The site on this target, an HTH hxlR-type domain-containing protein from Paraburkholderia, posed a problem of mixed chemistry. Its helices presented lysine, arginine and amide side chains, all costly to strip of water, while nonpolar groups lay among them and on the neighboring strands and a proline-containing loop. A binder had to accommodate both kinds of surface at once.

Target sequence: MLEQVISPDVDACRVLLDQLADKWTFTVFLALRDQPLRFNELKRRVRGITQKALTQSLRRLERNGMVSRRIVETAPPGVEYSVSEIGKSMSEPLSVLAEWAARQLPFILAAQAQFDSRPESVAHADTAHLSECDTLTARGHL

Starting design, a helical minibinder of 78 residues: NSKVEALLNARKELIEKLKNDPNLTVEEAYELGMKVVYAIEDLRDTDYDVSPEIDEELSRLQDEMDRLEEEFYKRAAQ

Co-folded model of the target and the binder:
Amino acid sequence: MLEQVISPDVDACRVLLDQLADKWTFTVFLALRDQPLRFNELKRRVRGITQKALTQSLRRLERNGMVSRRIVETAPPGVEYSVSEIGKSMSEPLSVLAEWAARQLPFILAAQAQFDSRPESVAHADTAHLSECDTLTARGHL
Amino acid sequence: NSKVEALLNARKELIEKLKNDPNLTVEEAYELGMKVVYAIEDLRDTDYDVSPEIDEELSRLQDEMDRLEEEFYKRAAQ
């Protein structure tokens, strides 16, 4: 019998997703990958994010060591966020995932629509929840 | 939430001064800007909820403040 049902790297991925995967956190991280940004500029780049959601995503990224925060005492003063040294290693795999998602999202949404058109006794899926992913792809071109 | 109110008020105060105080100094504008920074920092350490209307007002004030600060500091640097 195999000693390992799930490989260590698959289990590590599950742990990472438990800590970081939510609606905004990877989008916020990817917005920071190329340069440090102030809170306000980051909010403008992640279209549709609320003040609360951005604050929570940044706290989550900081807690997990992916993003650093500093107060900058320039004119005007502000708060600046940047990808940490540890976080830099996550940029490439997440970028690959984002590129894949952009290519596959139309097909994923079509599959969801087919599933959602089935008789009620088979499944109940919240299409409104999944429609927001379509909005994020379209927002990237607005 | 008193920390949300503090942030709203700090942004409104800076906006009011930038718009309406012809004698506002760079030092005074900087101090008001730091008050906004500290209000943001205080809020980030809490788990808060706001209505969509208040969150939209926070965003609108942020955008207005950013525009007015940019204009003010550009003039001050001339």
């Amino acid at each position: 019998m195999l000693e390992q049902v799930i490989s260590p790297d698959v289990d590590a991925c599950r742990v990472l997703l438990d800590q970081l995967a939510d609606k905004w956190t990877f989008t916020v991280f990817l917005a920071l990958r190329d340069q440090p940004l102030r809170f306000n500029e980051l909010k403008r780049r992640v279209r549709g994010i609320t003040q609360k959601a951005l604050t929570q995503s940044l706290r989550r990224l900081e807690r997990n060591g992916m993003v650093s925060r500093r107060i900058v005492e320039t004119a005007p003063p502000g708060v600046e966020y940047s990808v940490s040294e540890i976080g830099k290693s996550m940029s490439e795999p997440l970028s690959v995932l984002a590129e894949w998602a952009a290519r596959q999202l139309p097909f994923i949404l079509a599959a969801q629509a087919q599933f959602d058109s089935r008789p009620e006794s088979v499944a109940h899926a919240d299409t409104a929840h999944l429609s927001e992913c379509d909005t994020l792809t379209a927002r990237g071109h607005l | 939430n008193s920390k949300v109110e503090a942030l709203l008020n700090a942004r409104k105060e800076l906006i009011e001064k930038l718009k309406n105080d012809p004698n506002l100094t760079v030092e005074e504008a900087y101090e008001l800007g730091m008050k906004v920074v500290y209000a943001i920092e205080d809020l980030r350490d809490t788990d808060y909820d706001v209505s969509p209307e208040i969150d939209e007002e926070l965003s609108r004030l942020q955008d207005e403040m950013d525009r007015l600060e940019e204009e003010f500091y550009k003039r001050a640097a001339q």

All structures and binding effects were computed rather than measured, and they may be mistaken. Every substitution was made in the binder, and each variant was built on and compared with the best design so far.

## Trial 1: positions 34 and 63

Changing methionine 34 to phenylalanine and aspartate 63 to glutamate left the ranking about the same. On helix 2, Phe34 kept methionine's contact with target Pro77 and also reached Ile71 and Glu73, while Glu63 on helix 3 only grazed target Asn40. The wider contact brought no evident advantage, and the starting design stayed.

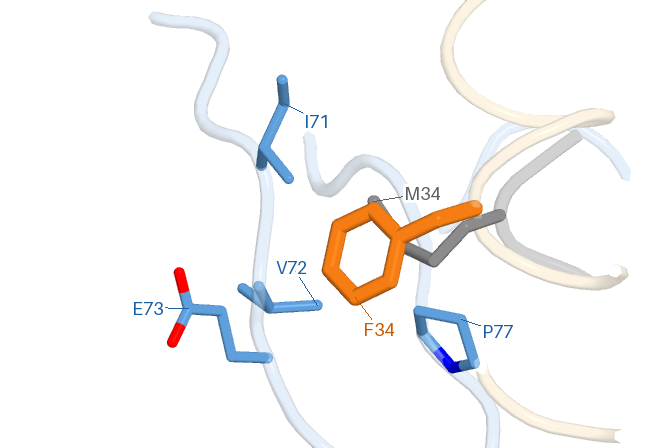
Methionine 34 to phenylalanine, with the old side chain in gray, the new one in orange, and target Ile71, Val72, Glu73 and Pro77 in blue. The close-ups each come from a single predicted structure, whose polar contacts are dashed; the text counts only contacts that most of the models share.

## Trial 2: positions 37 and 49

Valine 37 to asparagine, with aspartate 49 to phenylalanine, scored far below the starting design. Val37 on helix 2 had rested against target Ile71 and Gly78, and Asp49 in the following loop had formed a salt bridge with target Lys52. The variant could not be placed reliably. Burying a polar amide on nonpolar surface may have been costly, but the two effects were not separated.

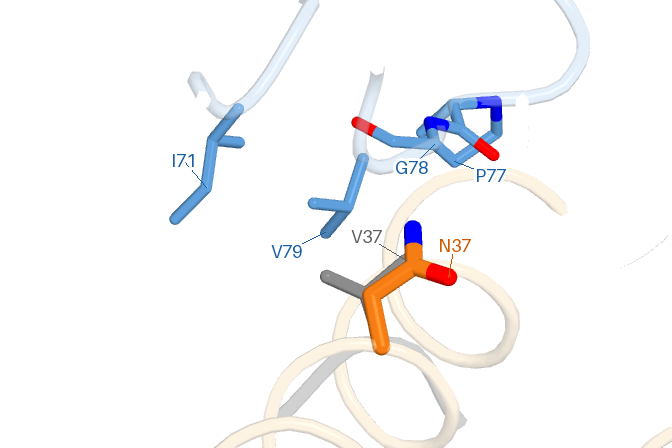
Valine 37 to asparagine, beside target Ile71, Pro77, Gly78 and Val79.

## Trial 3: positions 45 and 66

The variant carrying aspartate 45 to glutamine and aspartate 66 to glutamine ranked level with the start. Binder position 45 still only brushed target Arg59. On helix 3, Gln66 kept the hydrogen bond to target Asn40 and replaced the salt bridge to target Arg44 with a hydrogen bond, suggesting that a neutral polar group could serve there.

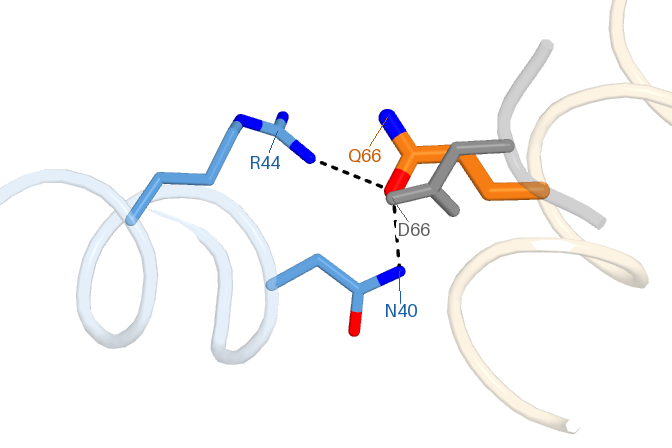
Aspartate 66 to glutamine, with target Asn40 and Arg44.

## Trial 4: positions 30 and 44

Tyrosine 30 to glycine and arginine 44 to leucine together scored much like the start. Gly30 gave up the ring's packing against target Glu73 and Pro77. Further along helix 2, Leu44 lost a salt bridge to target Glu62, but touched target Thr55 and removed a positive charge from beside target Arg69. Gains and losses may have cancelled.

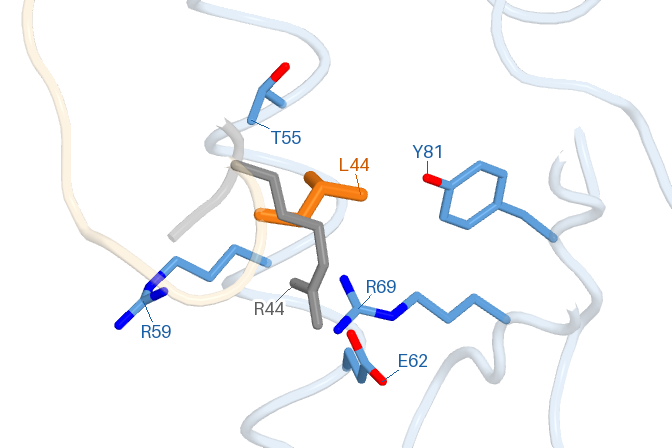
Binder arginine 44 to leucine, among target Thr55, Arg59, Glu62, Arg69 and Tyr81.

## Trial 5: positions 11 and 47

Arginine 11 to isoleucine, paired with aspartate 47 to histidine, was predicted to destabilize the complex severely. Arg11 on helix 1 and Asp47 in the loop had made only glancing contact with target Gln51 and Gln56, respectively. No dependable bound arrangement emerged, and those slight contacts did not explain so large a drop.

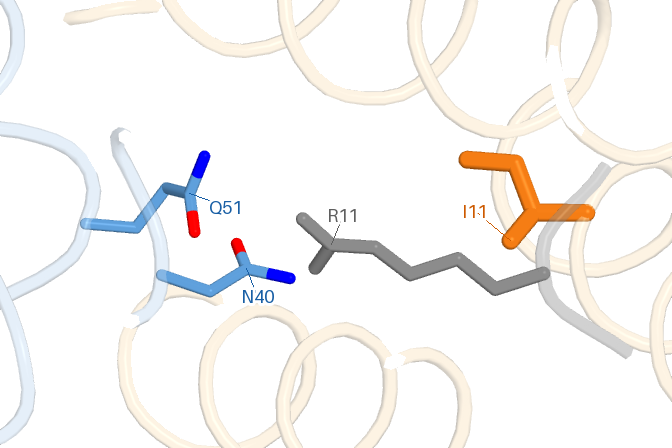
Arginine 11 to isoleucine, with the variant overlaid on the earlier design's pose near target Asn40 and Gln51.

## Trial 6: positions 55 and 59

The ranking hardly moved on changing aspartate 55 to glutamine and serine 59 to aspartate. On helix 3, Gln55 lost its hold on target Thr50 and Gln51. Binder Asp59 gave up serine's hydrogen bond to target Lys43 but met Gln51 through packing and a backbone hydrogen bond, perhaps compensating.

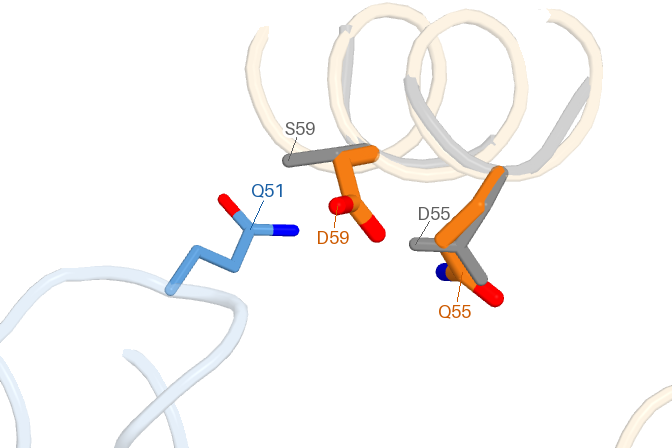
Aspartate 55 to glutamine and serine 59 to aspartate near target Gln51, with the old binder overlaid on the new pose.

## Trial 7: positions 66 and 73

Aspartate 66 to threonine and tyrosine 73 to phenylalanine roughly matched the start in silico. Binder Thr66 still hydrogen-bonded to target Asn40, without the salt bridge to target Arg44. Late in helix 3, Phe73 covered target Ala75 and Pro76 as tyrosine had. Both the charge and the ring hydroxyl therefore appeared dispensable.

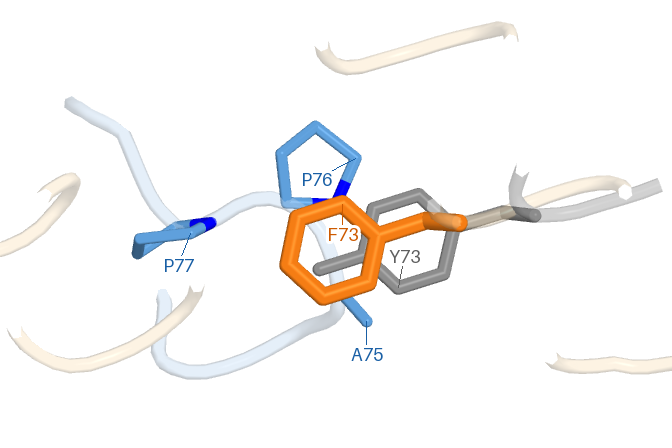
Tyrosine 73 to phenylalanine, beside target Ala75, Pro76 and Pro77.

## Trial 8: position 33

On its own, glycine 33 to tyrosine ranked far lower than the start. Gly33 on helix 2 had just touched target Pro77, and the variant yielded no trustworthy binding geometry. Glycine lets a helix approach another surface closely, so the bulky ring probably had no room against the target loop.

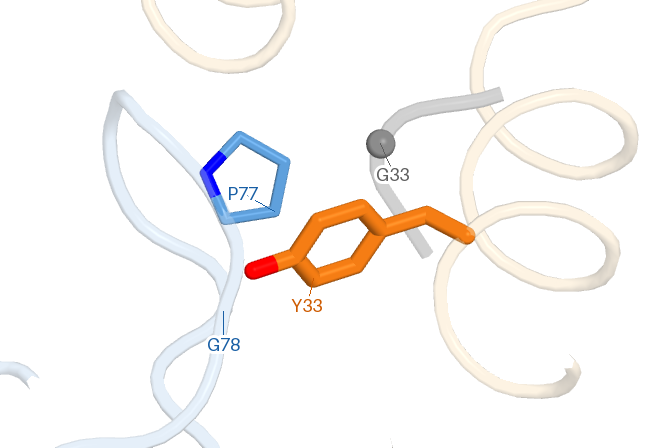
Glycine 33 to tyrosine, with target Pro77 and Gly78.

## Trial 9: position 55

Aspartate 55 to glutamate scored on a par with the start. The longer side chain kept the contacts with target Thr50 and the Gln51 backbone, adding packing against Gln51 and a hydrogen bond to the Lys52 backbone. Binder Arg44 lost its backbone hydrogen bond to target Arg59, possibly offsetting the gain.

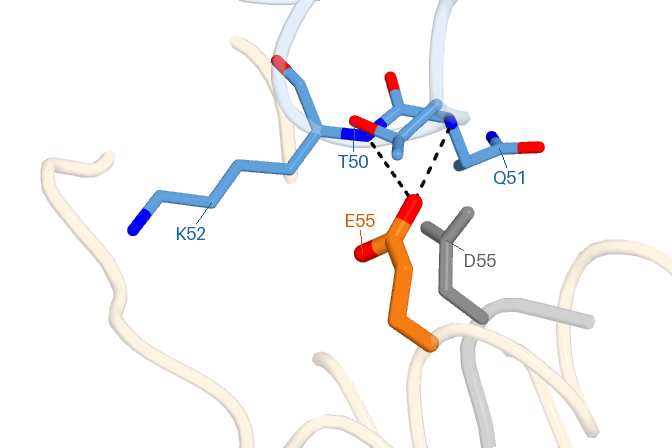
Aspartate 55 to glutamate, near target Thr50, Gln51 and Lys52.

## Trial 10: positions 48 and 66

Tyrosine 48 to aspartate, combined with aspartate 66 to arginine, underperformed in silico. Tyr48 in the binder loop had lain against target Lys52, and binder Asp66 had paired with target Arg44. Losing the ring or bringing two arginines together could each have hurt, but the variant's placement was too uncertain to tell.

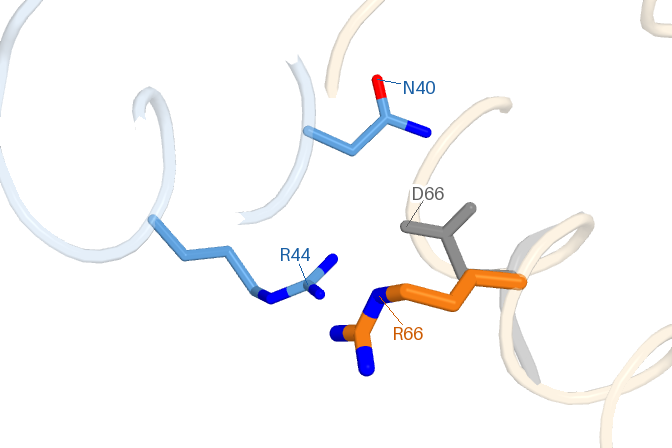
Aspartate 66 to arginine, with the variant overlaid on the earlier design's pose near target Asn40 and Arg44.

## Trial 11: position 49

Aspartate 49 to tyrosine was predicted to leave the complex about as stable as before. The salt bridge to target Lys52 gave way to a faint contact, and binder Tyr48 stopped packing against that lysine. The ion pair apparently contributed little, as is common where water competes. The start remained the best design so far.

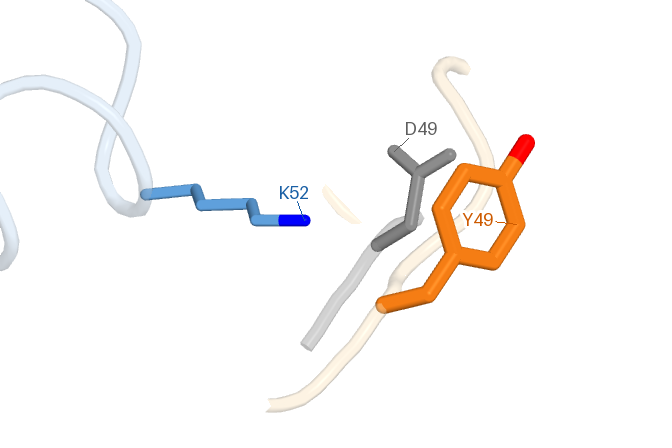
Aspartate 49 to tyrosine, beside target Lys52.

## Trial 12: positions 30 and 62

Tyrosine 30 to lysine and glutamine 62 to methionine scored above the start, and both were carried forward. Binder Lys30 traded ring packing for a hydrogen bond to the backbone of target Glu73. On helix 3, glutamine had touched only target Asn40, whereas Met62 also reached Phe39 and Lys43. A flexible nonpolar chain plausibly suited the aromatic ring and lysine's hydrocarbon stem, although this trial could not divide the credit.

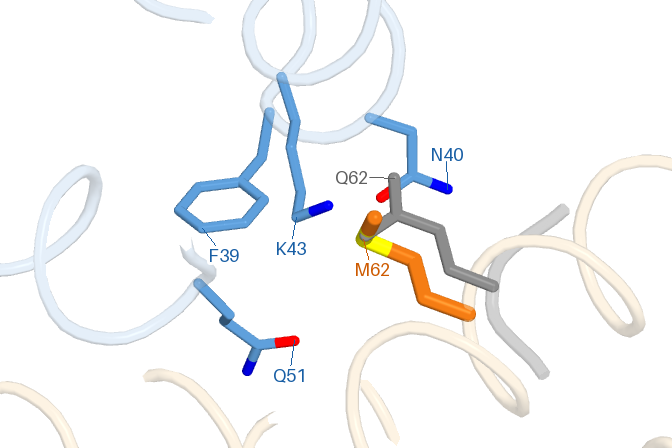
Glutamine 62 to methionine, among target Phe39, Asn40, Lys43 and Gln51.

## Trial 13: positions 9 and 62

With asparagine 9 to serine and methionine 62 to glutamine, the variant ranked lower than the best design so far. Position 9 on helix 1 had no lasting target contact in either form. Binder Gln62 fell back to touching only target Asn40. Since binder Lys30 was still present, methionine seemed the likelier source of the preceding gain.

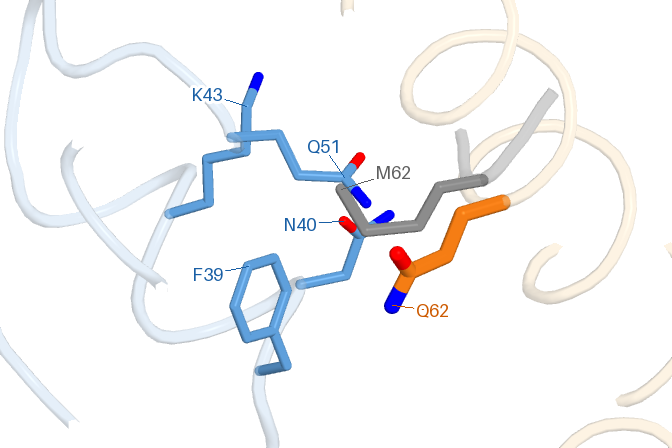
Methionine 62 to glutamine, with target Phe39, Asn40, Lys43 and Gln51.

## Trial 14: positions 30 and 37

Lysine 30 to isoleucine, with valine 37 to glycine, scored far below the best design so far. Binder Ile30 exchanged the hydrogen bond to target Glu73 for contact with Pro77. Binder Gly37 lost all of valine's packing against target Ile71, Pro77 and Gly78, and binder Met62 slipped off target Phe39. Glycine may have left a cavity and loosened helix 2. This fitted trial 2, though neither trial changed position 37 alone.

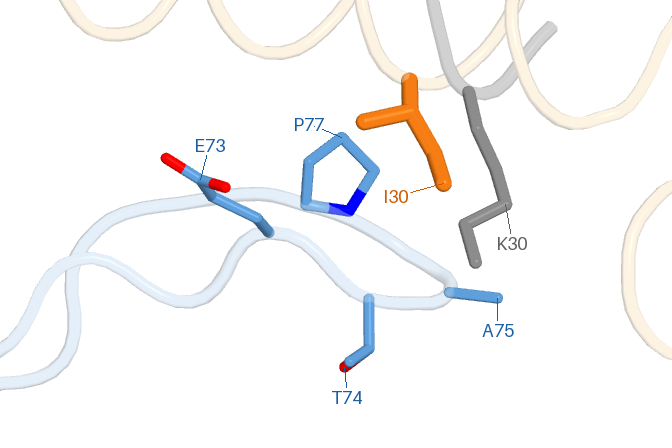
Lysine 30 to isoleucine, near target Glu73, Thr74, Ala75 and Pro77.

## Trial 15: position 40

Isoleucine 40 to phenylalanine was predicted to stabilize the complex and was kept. Isoleucine had made no persistent target contact from helix 2, whereas the longer aromatic side chain reached target Phe39 and Gln51. Binder Arg44 also regained its backbone hydrogen bond to target Arg59. The gain belonged to this single substitution, probably because it joined binder Met62 in shielding the target's ring from water.

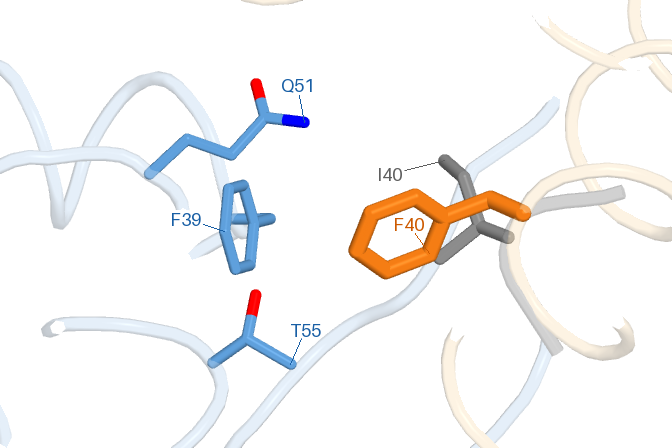
Isoleucine 40 to phenylalanine, beside target Phe39, Gln51 and Thr55.

## Trial 16: positions 40 and 48

Changing phenylalanine 40 to serine and tyrosine 48 to glutamine gave a variant that underperformed in silico. Binder Ser40 no longer reached target Phe39 or Gln51, and binder Gln48 lost tyrosine's packing against target Lys52 and Thr55. Either missing ring could have contributed, and both were retained in the best design so far.

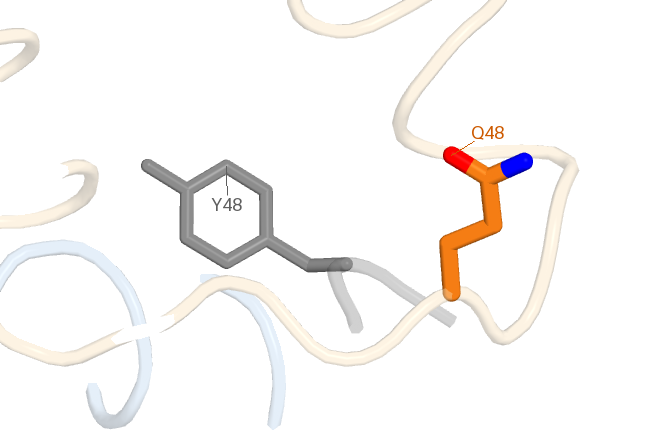
Tyrosine 48 to glutamine, with the old binder overlaid on the new pose and no target residue near enough to draw.

## Trial 17: positions 41 and 44

Glutamate 41 to tryptophan and arginine 44 to alanine outperformed the best design so far in silico, and both were carried forward. On helix 2, Trp41 replaced a salt bridge to target Arg69 with a backbone hydrogen bond and spread across target strand residues Arg69, Arg70, Ile71 and Val79. Binder Ala44 sacrificed the salt bridge to target Glu62 but removed a positive charge near target Arg59 and Arg69. Broader packing, reduced repulsion or both could explain the result.

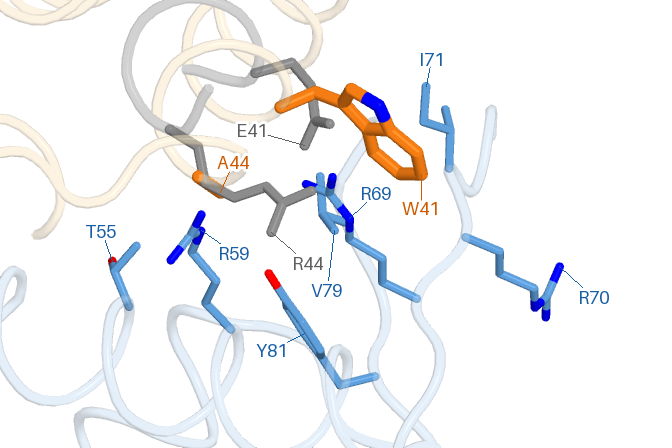
Binder glutamate 41 to tryptophan and arginine 44 to alanine, with target residues including Arg59, Arg69, Ile71 and Val79.

## Trial 18: position 41

Tryptophan 41 to leucine ranked about even with the best design so far, so tryptophan stayed. Leucine still covered target Arg69, Ile71 and Val79, without the Arg70 contact or the backbone hydrogen bond. Nonpolar coverage of the strands seemed to matter more than the indole ring itself.

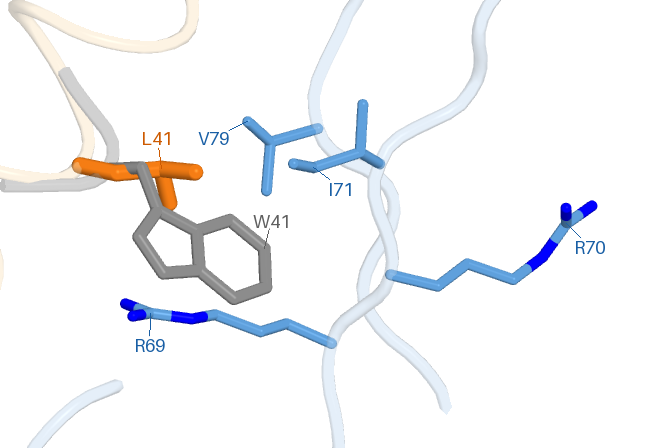
Tryptophan 41 to leucine, against target Arg69, Arg70, Ile71 and Val79.

## Trial 19: positions 41 and 62

Together, tryptophan 41 to glutamate and methionine 62 to glutamine were predicted to destabilize the complex. Binder Glu41 recovered the salt bridge to target Arg69 but lost Arg70 and Val79, while binder Gln62 again lost target Phe39 and Lys43. Glutamine had also accompanied the drop in trial 13, so glutamate's share remained uncertain. Neither substitution was kept.

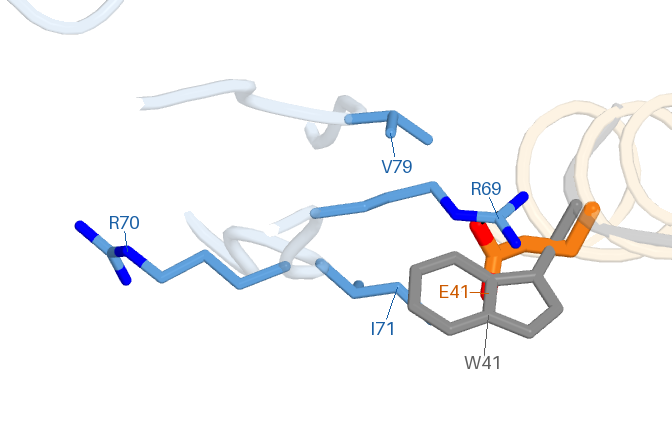
Tryptophan 41 to glutamate, with target Arg69, Arg70, Ile71 and Val79.

## The final design and the target's preferences

The best design overall came from trial 17 and ranked far higher than the start, with a confidently predicted interface. It differed from the start by Lys30, Phe40, Trp41, Ala44 and Met62.

Final sequence: NSKVEALLNARKELIEKLKNDPNLTVEEAKELGMKVVYAFWDLADTDYDVSPEIDEELSRLMDEMDRLEEEFYKRAAQ

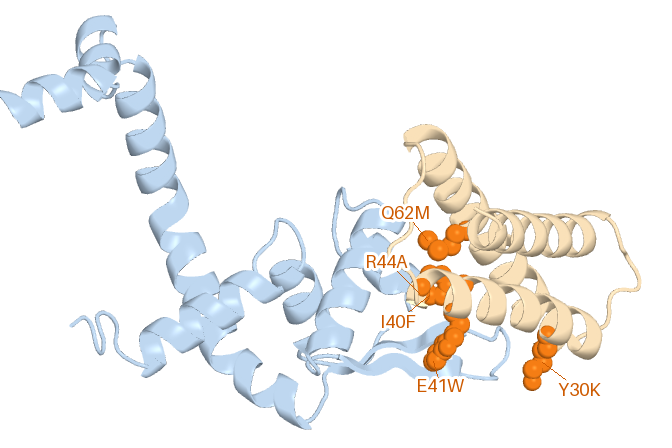
The whole final complex, with the target in pale blue, the binder in pale orange and the side chains that differ from the start as orange spheres.

The predictions favored nonpolar coverage of two target patches. Target Phe39 was best met by an aromatic ring at binder position 40, the only gain from a lone substitution, and by methionine at 62. The target strands around Ile71 and Val79 suited a compact valine at binder position 37 and a larger hydrophobic residue at 41, either tryptophan or leucine, alongside alanine at 44.

Around these patches, the models accepted aspartate, glutamine or threonine at binder position 66 as a hydrogen-bond partner for target Asn40, and tyrosine or phenylalanine at binder position 73 against target Ala75 and Pro76. Individual salt bridges appeared replaceable.

The clearest thing to avoid was bulk at binder Gly33. On the weaker evidence of paired substitutions, the predictions also disfavored asparagine or glycine at binder position 37, small or polar replacements for the rings at 40 and 48, glutamine at 62, arginine at 66, and isoleucine at 11 combined with histidine at 47.